# Shaping a nanobody interface against YuxK

A single phenylalanine of the target lay at the heart of this binding site, touched by the framework and all three CDR loops of the starting nanobody. The target was YuxK, a putative DCC family thiol-disulfide oxidoreductase from Actinomycetota.

Target sequence: MIAGRPLLVFDGDCAFCTTWARRGQRWLGLEHVEPWQFLDLDELGLTQDECEQAVQWVTDDGDHCAAEFAVIASLRHAGGVWAVLGSVMALPGIRQLAGVVYRLVAKYRHKLPGGTPACSLPRVDPD

Starting nanobody: QVQLVESGGGLVQAGGSLRLSCAASGITLSTYNPGWYRQAPGKERELVAGIKSRYGTIYYADSVKGRFTISRDNAKNTVYLQMNSLKPEDTAVYYCAALRLLPGLYLYWGQGTQVTVSS

A model of the two together, with the target as the first chain:
């Protein structure tokens, strides 16, 4: 399966998720950010459960990653200062903290008012 | 040259109805996932309704379920959004979109049509 260009996939039924996915799209200049509800997930190699649990990043090659790794990948894709931020977030320690913050925000996202600046710092596990 | 042209927007009182149309040219809409997005003042663009053409699966946002109906006419290469029981919260610019993932990701947008629901 070939996605063509990188794609960030978020949960369109979540107002908090929609707000921050679209803000991230603007800030990073991402070409493709779409809710999983509009996408043929089988063509992307994704499941509904994966998309409901965390944001997904689908690469040009058709591979995908989730949660803090998707955030880091999107930052690195954006380039410039964002790529520097993504590389910093990938450092040991910072990556793990970002993963914890991501899980906490994801757990309480239904209780957060729209526009809450509780953006998770992503984590990256090198393997 | 691909164009998506929305029509049918306007001013309506709360409780009223509008039917939006989106005529496509330059693509065959039946091979795409057509959908409607909206953007209210001060808010981000959100998916309102969509059709996944591969299996005919229809999605509605919770805020419009039971009130809005998406449909299409492949012979006219057109997608519709019937909006009933309109509320002031439905006031937004409505955008038609068409998305295809294979053989490559293509996403087309219309120019938008204003829908205003007065109380």
């Amino acid at each position: 399966m070939i996605a063509g260009r990188p794609l960030l996939v978020f949960d369109g039924d979540c107002a908090f998720c929609t707000t921050w996915a679209r803000r991230g799209q603007r800030w990073l200049g991402l070409e493709h950010v779409e809710p999983w509800q509009f996408l043929d997930l089988d063509e992307l190699g994704l499941t509904q459960d994966e998309c409901e649990q965390a944001v997904q990043w689908v690469t040009d090659d058709g591979d995908h990653c989730a949660a803090e790794f998707a955030v880091i990948a999107s930052l690195r894709h954006a380039g410039g200062v964002w790529a520097v931020l993504g590389s910093v977030m990938a450092l040991p320690g910072i990556r793990q903290l970002a993963g914890v913050v991501y899980r906490l925000v994801a757990k309480y996202r239904h209780k957060l008012p729209g526009g809450t600046p509780a953006c998770s710092l992503p984590r990256v596990d090198p393997d | 040259q691909v164009q998506l042209v929305e029509s049918g927007g306007g001013l309506v009182q709360a409780g009223g109805s509008l039917r939006l149309s989106c005529a496509a040219s330059g693509i065959t809409l039946s091979t795409y996932n057509p959908g409607w997005y909206r953007q209210a003042p001060g808010k981000e663009r959100e998916l309102v309704a969509g059709i996944k053409s591969r299996y005919g699966t229809i999605y509605y946002a919770d805020s419009v379920k039971g009130r809005f109906t998406i449909s299409r006419d492949n012979a006219k290469n057109t997608v519709y959004l019937q909006m009933n029981s309109l509320k002031p919260e439905d006031t937004a610019v409505y955008y038609c979109a068409a998305l295809r993932l294979l053989p490559g990701l293509y996403l087309y947008w219309g120019q938008g049509t204003q829908v205003t629901v007065s109380s």

All structures and effects on binding described here came from computational prediction, not from experiment. Residues are numbered sequentially along each chain, without an antibody numbering scheme.

The phenylalanine, F38, lay against nanobody residues Y37, L47, K52, A97 and L99. CDR2 approached the target's acidic D42 and E43, while CDR3 reached its N-terminus. Each design was made from, and compared with, the best so far, called the template.

## A97T+L101I+L102G+L105F

The design A97T+L101I+L102G+L105F gave a large predicted loss and was discarded. In the template's CDR3, A97 rested on target F38, and the three leucines covered a surface including target M1, L7, L39 and L44. The variant could not be placed reliably on the target, so its contacts offered no explanation.

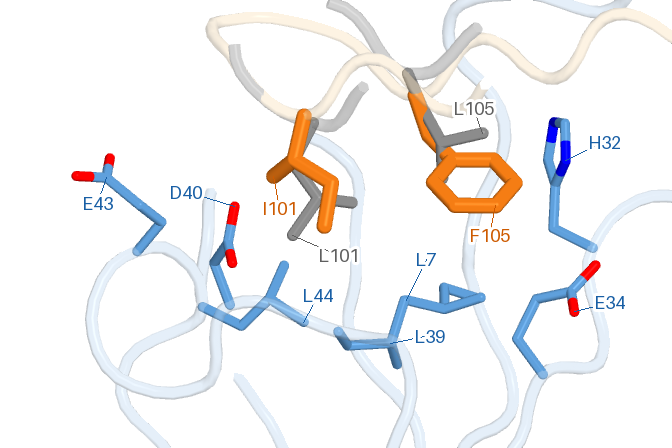
L105F and L101I, with old side chains in gray, new ones in orange, and target residues including L7, H32, L39 and L44 in blue. In every panel, a dashed line is a polar contact in that particular model; the description keeps to bonds found in a majority of the models.

## P34T+R54K+L102R+G104M

With P34T+R54K+L102R+G104M, the nanobody was a better predicted binder and became the template. In CDR3, R102 formed a salt bridge with target E43, which leucine had merely lain against, and M104 reached target A3, where glycine had made no steady contact. In CDR2, K54 kept the salt bridge to target D42 but not to E43, while position 34 in CDR1 still only grazed F38. Charge pairing and added nonpolar contact plausibly helped, although no substitution was tested alone.

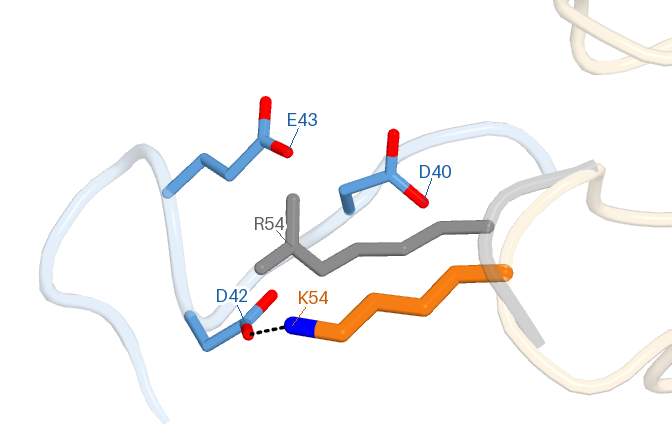
R54K beside target D40, D42 and E43.

## T34Y+Y59R+L101M+L105D

A large predicted loss followed T34Y+Y59R+L101M+L105D, and the template stayed. No dependable binding arrangement emerged. Nanobody L105 had touched target I2, L7 and H32, a largely nonpolar patch that would probably accommodate aspartate poorly, but the other three substitutions may also have contributed.

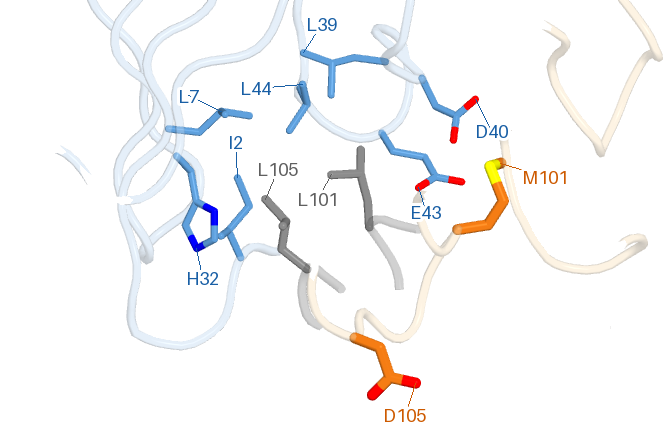
L101M and L105D laid onto the template's pose, near target I2, L7, H32, D40 and L44.

## Y59H+Y106T

Y59H+Y106T produced a predicted gain and was carried forward. In CDR2, the smaller histidine preserved tyrosine's hydrogen bond to target D13 and its contact with Q37. Position 106 in CDR3 had no steady partner before or after. Elsewhere, nanobody R102 gained a hydrogen bond to the backbone of target M1, while nanobody Y37 lost one to target E34. This exchange did not clearly explain the gain.

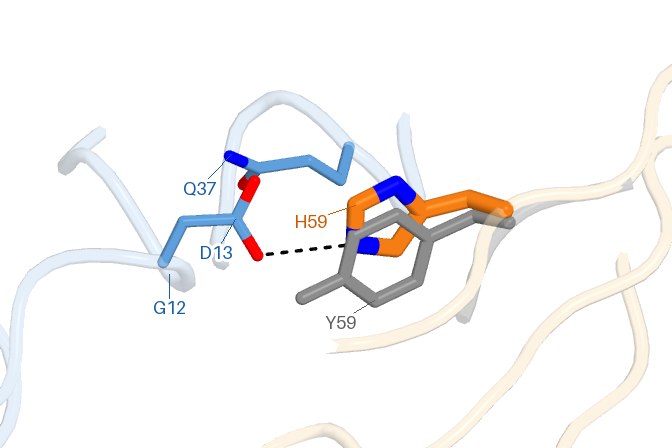
Y59H with target G12, D13 and Q37.

## N33S+G35P+K52S+L101I

The design N33S+G35P+K52S+L101I was expected to be a much weaker binder and was dropped. In the template, N33 in CDR1 and K52 in CDR2 hydrogen-bonded to the target backbone at F38 and L39, respectively. Serines may have been too short to do so, and proline may have distorted the nanobody's strand, but no reliable complex was available to check either idea.

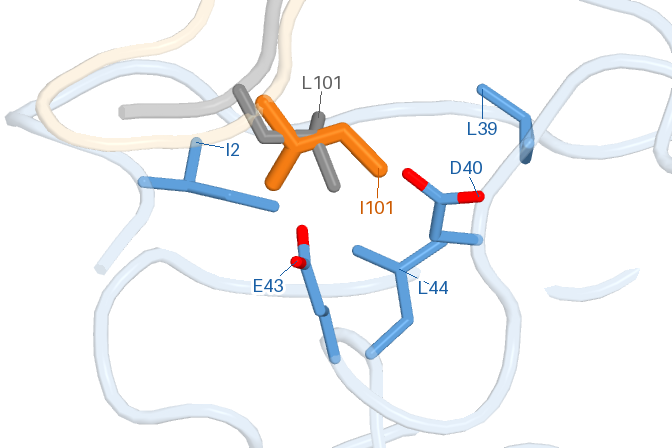
L101I among target I2, L39, D40, E43 and L44.

## G35Y+G50L

G35Y+G50L made a far poorer predicted binder and was rejected. These glycines, in CDR1 and CDR2, had only brushed target F38, and the variant had no trustworthy pose. Lacking side chains, the glycines probably left room for the phenyl ring that one or both bulky replacements took away.

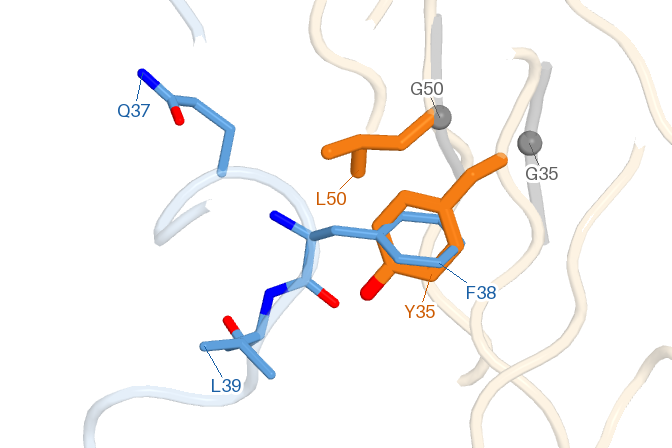
G35Y and G50L laid onto the template's pose, beside target Q37, F38 and L39.

## S53A

S53A left predicted binding essentially unchanged, and the template kept its serine. Neither side chain at this CDR2 position made steady contact with the target, consistent with a hydroxyl that contributed little.

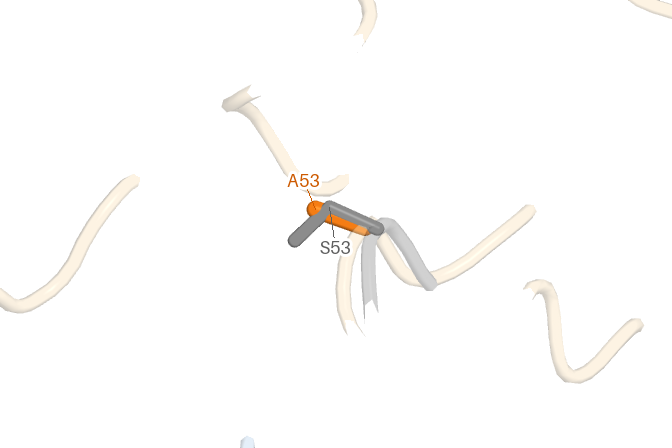
S53A, with no target residue near enough to be drawn.

## L101V+R102G

The pair L101V+R102G brought a predicted loss and was not kept. Valine retained contact with target L44 but not D40. Glycine gave up both the salt bridge to target E43 and the hydrogen bond to the M1 backbone. Either shortened CDR3 residue could have been responsible.

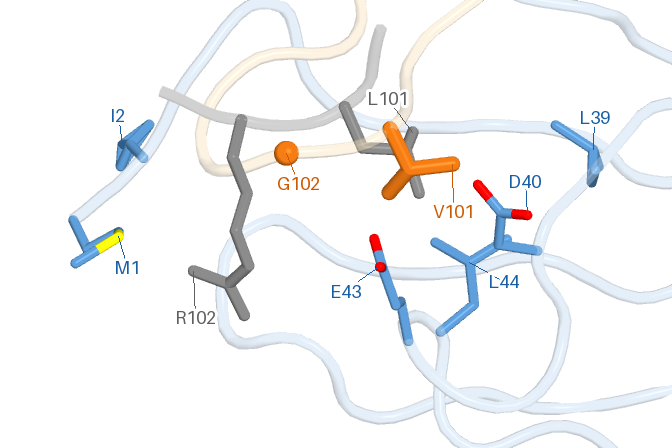
L101V and R102G facing target M1, D40, E43 and L44.

## L99Q

On its own, L99Q caused a large predicted loss, so leucine stayed. This CDR3 leucine had spanned target E34, F38 and L39, whereas glutamine touched only F38. Nanobody R102 also lost its hydrogen bond to target M1. A polar amide appeared to be a poor substitute for hydrocarbon beside the nonpolar center of the site.

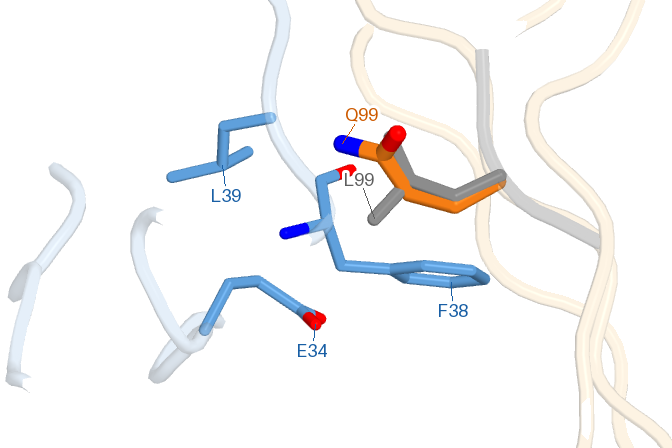
L99Q next to target E34, F38 and L39.

## L105I

The L105I design was expected to be a stronger binder and became the template. The backbone hydrogen bond to target A3 and the contact with H32 persisted, while the side chain exchanged target L7 for I2 and R5. Nanobody L101 and R102 also settled against I2, and K54 regained its salt bridge to target E43. Branching closer to the backbone seemed to seat CDR3 better along the target's N-terminus.

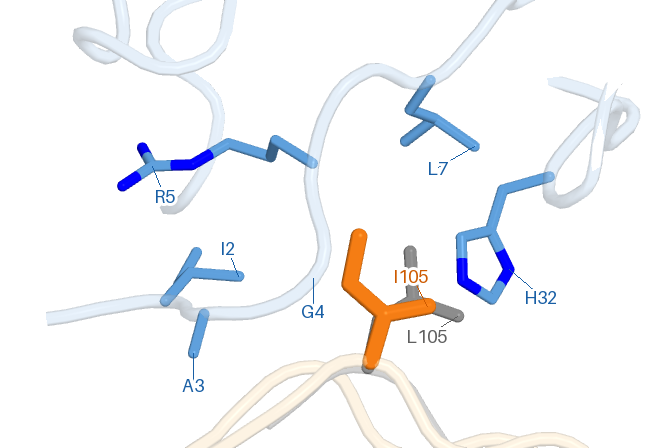
L105I with target I2, A3, R5, L7 and H32.

## G50A+L101A+I105L+L107K

For G50A+L101A+I105L+L107K, the result was a large predicted loss, and none was retained. A101 no longer reached target I2 or L44, and L105 kept only its contact with H32. Nanobody A50 now touched target F38, and K107 formed a salt bridge with target E34, though close to the like charge of target R22. The new contacts apparently did not offset the weakened CDR3 packing.

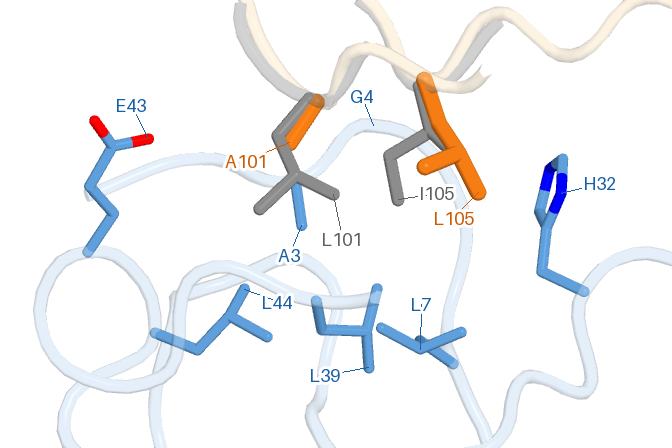
I105L and L101A near target A3, L7, H32, L39 and L44.

## K52F

K52F alone yielded a much poorer predicted binder and was set aside. Lysine had donated a hydrogen bond to the backbone of target L39, which a phenyl ring cannot do. Because the variant could not be positioned with confidence, the missing donor and the added bulk both remained possible causes.

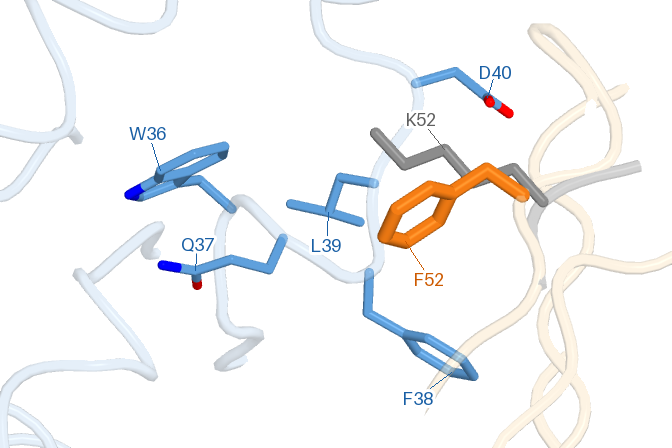
K52F laid onto the template's pose, alongside target residues W36 to D40.

## L101V

Tested singly, L101V was expected to give a weaker binder, and leucine was retained. Valine still touched target I2 and L44 and added D40, but nanobody K54 lost its salt bridge to target E43. The local contacts did not explain the loss, although the shorter side chain may have shifted the wider interface.

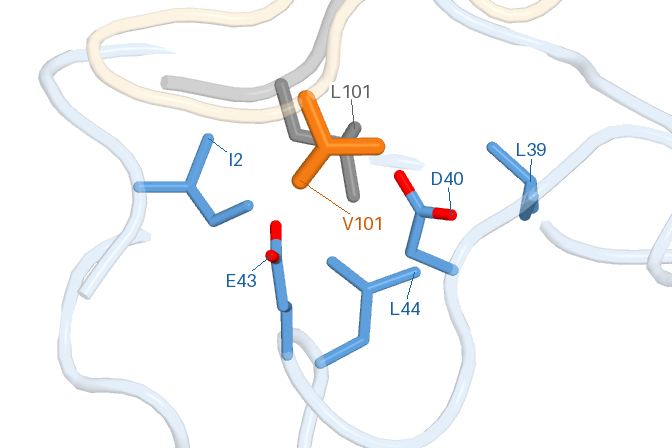
L101V among target I2, L39, D40, E43 and L44.

## M104L+I105Y

M104L+I105Y led to a large predicted loss and was discarded. Position 104 still rested on target A3. Tyrosine gained a hydrogen bond to target E34 but lost I2, R5 and the backbone bond to A3, and nanobody K54, L99 and L101 each lost a contact. The large ring may have displaced CDR3, though its effect was not isolated.

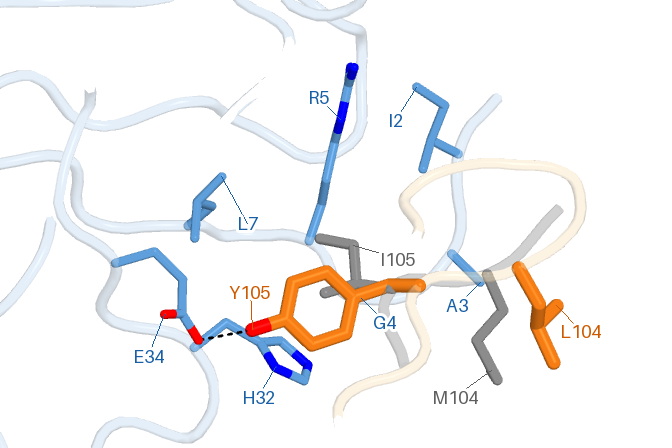
I105Y and M104L with target I2, A3, R5, H32 and E34.

## L101F+R102F

The design L101F+R102F was a far poorer predicted binder, leaving the template unchanged. Both rings found target surface, but neither touched I2. Target E43 lost its salt bridges to nanobody positions 102 and 54, and nanobody L99 lost target E34 and L39. Aromatic bulk apparently could not replace the earlier fit and charge pairing.

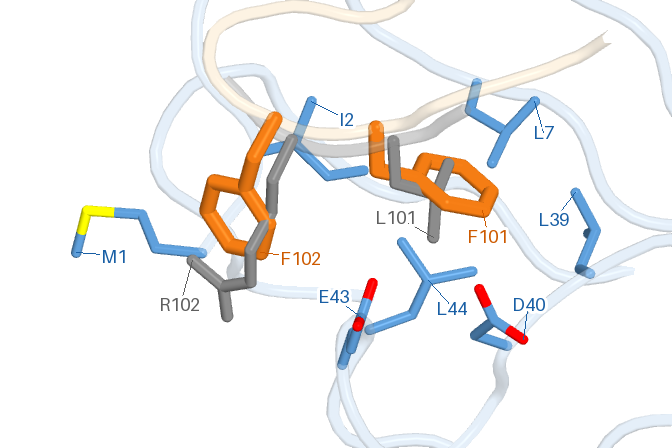
L101F and R102F near target M1, I2, L39, E43 and L44.

## K52D+L101F

K52D+L101F resulted in a large predicted loss and was rejected. The nanobody adopted a different pose, with D52 skimming target P117, S120 and L121, and F101 lying against target F38 and C119. Aspartate could not supply lysine's hydrogen bond to target L39 and may have been repelled by the acidic surface nearby.

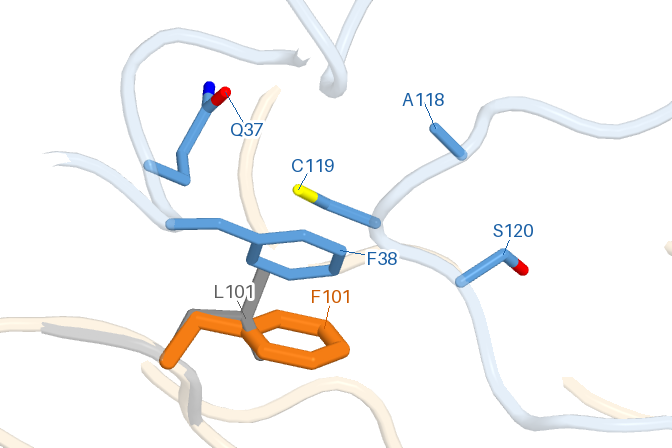
L101F, with the template laid onto the new pose, near target Q37, F38, A118, C119 and S120.

## The final design: P34T+R54K+Y59H+L102R+G104M+L105I+Y106T

The best design overall combined P34T+R54K+L102R+G104M, Y59H+Y106T and L105I. It had a confidently modelled interface and was expected to be a much stronger binder than the starting nanobody.

Final nanobody: QVQLVESGGGLVQAGGSLRLSCAASGITLSTYNTGWYRQAPGKERELVAGIKSKYGTIHYADSVKGRFTISRDNAKNTVYLQMNSLKPEDTAVYYCAALRLRPMITLYWGQGTQVTVSS

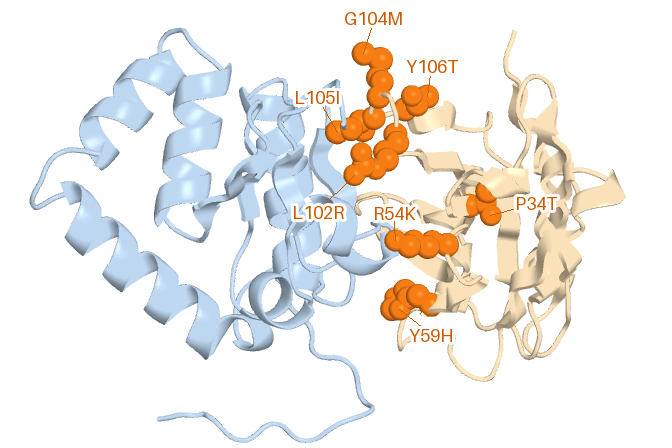
The whole final complex, with the target in pale blue, the nanobody in pale orange, and side chains that differ from the start as orange spheres.

## What YuxK wants from a binder

The predictions favored a nonpolar cradle for target F38, built from nanobody Y37, L47, A97 and L99, with glycines at 35 and 50 probably leaving room for the ring. Around it, nanobody N33 and K52 supplied hydrogen bonds to the target backbone, and H59 one to target D13. Complementary charges lined the edge: nanobody K54 and R102 faced target D42 and E43, and framework E44 paired with target R26. In CDR3, aliphatic shape mattered, with leucine preferred to valine at 101 and isoleucine to leucine at 105, where the loop paired with the backbone of target A3.

The predictions disfavored glutamine at 99 and phenylalanine at 52. Less certainly, because the substitutions came in groups, they also argued against bulk at 35 and 50, removing the positive charge at 102, and placing aromatic rings at 101 or 105.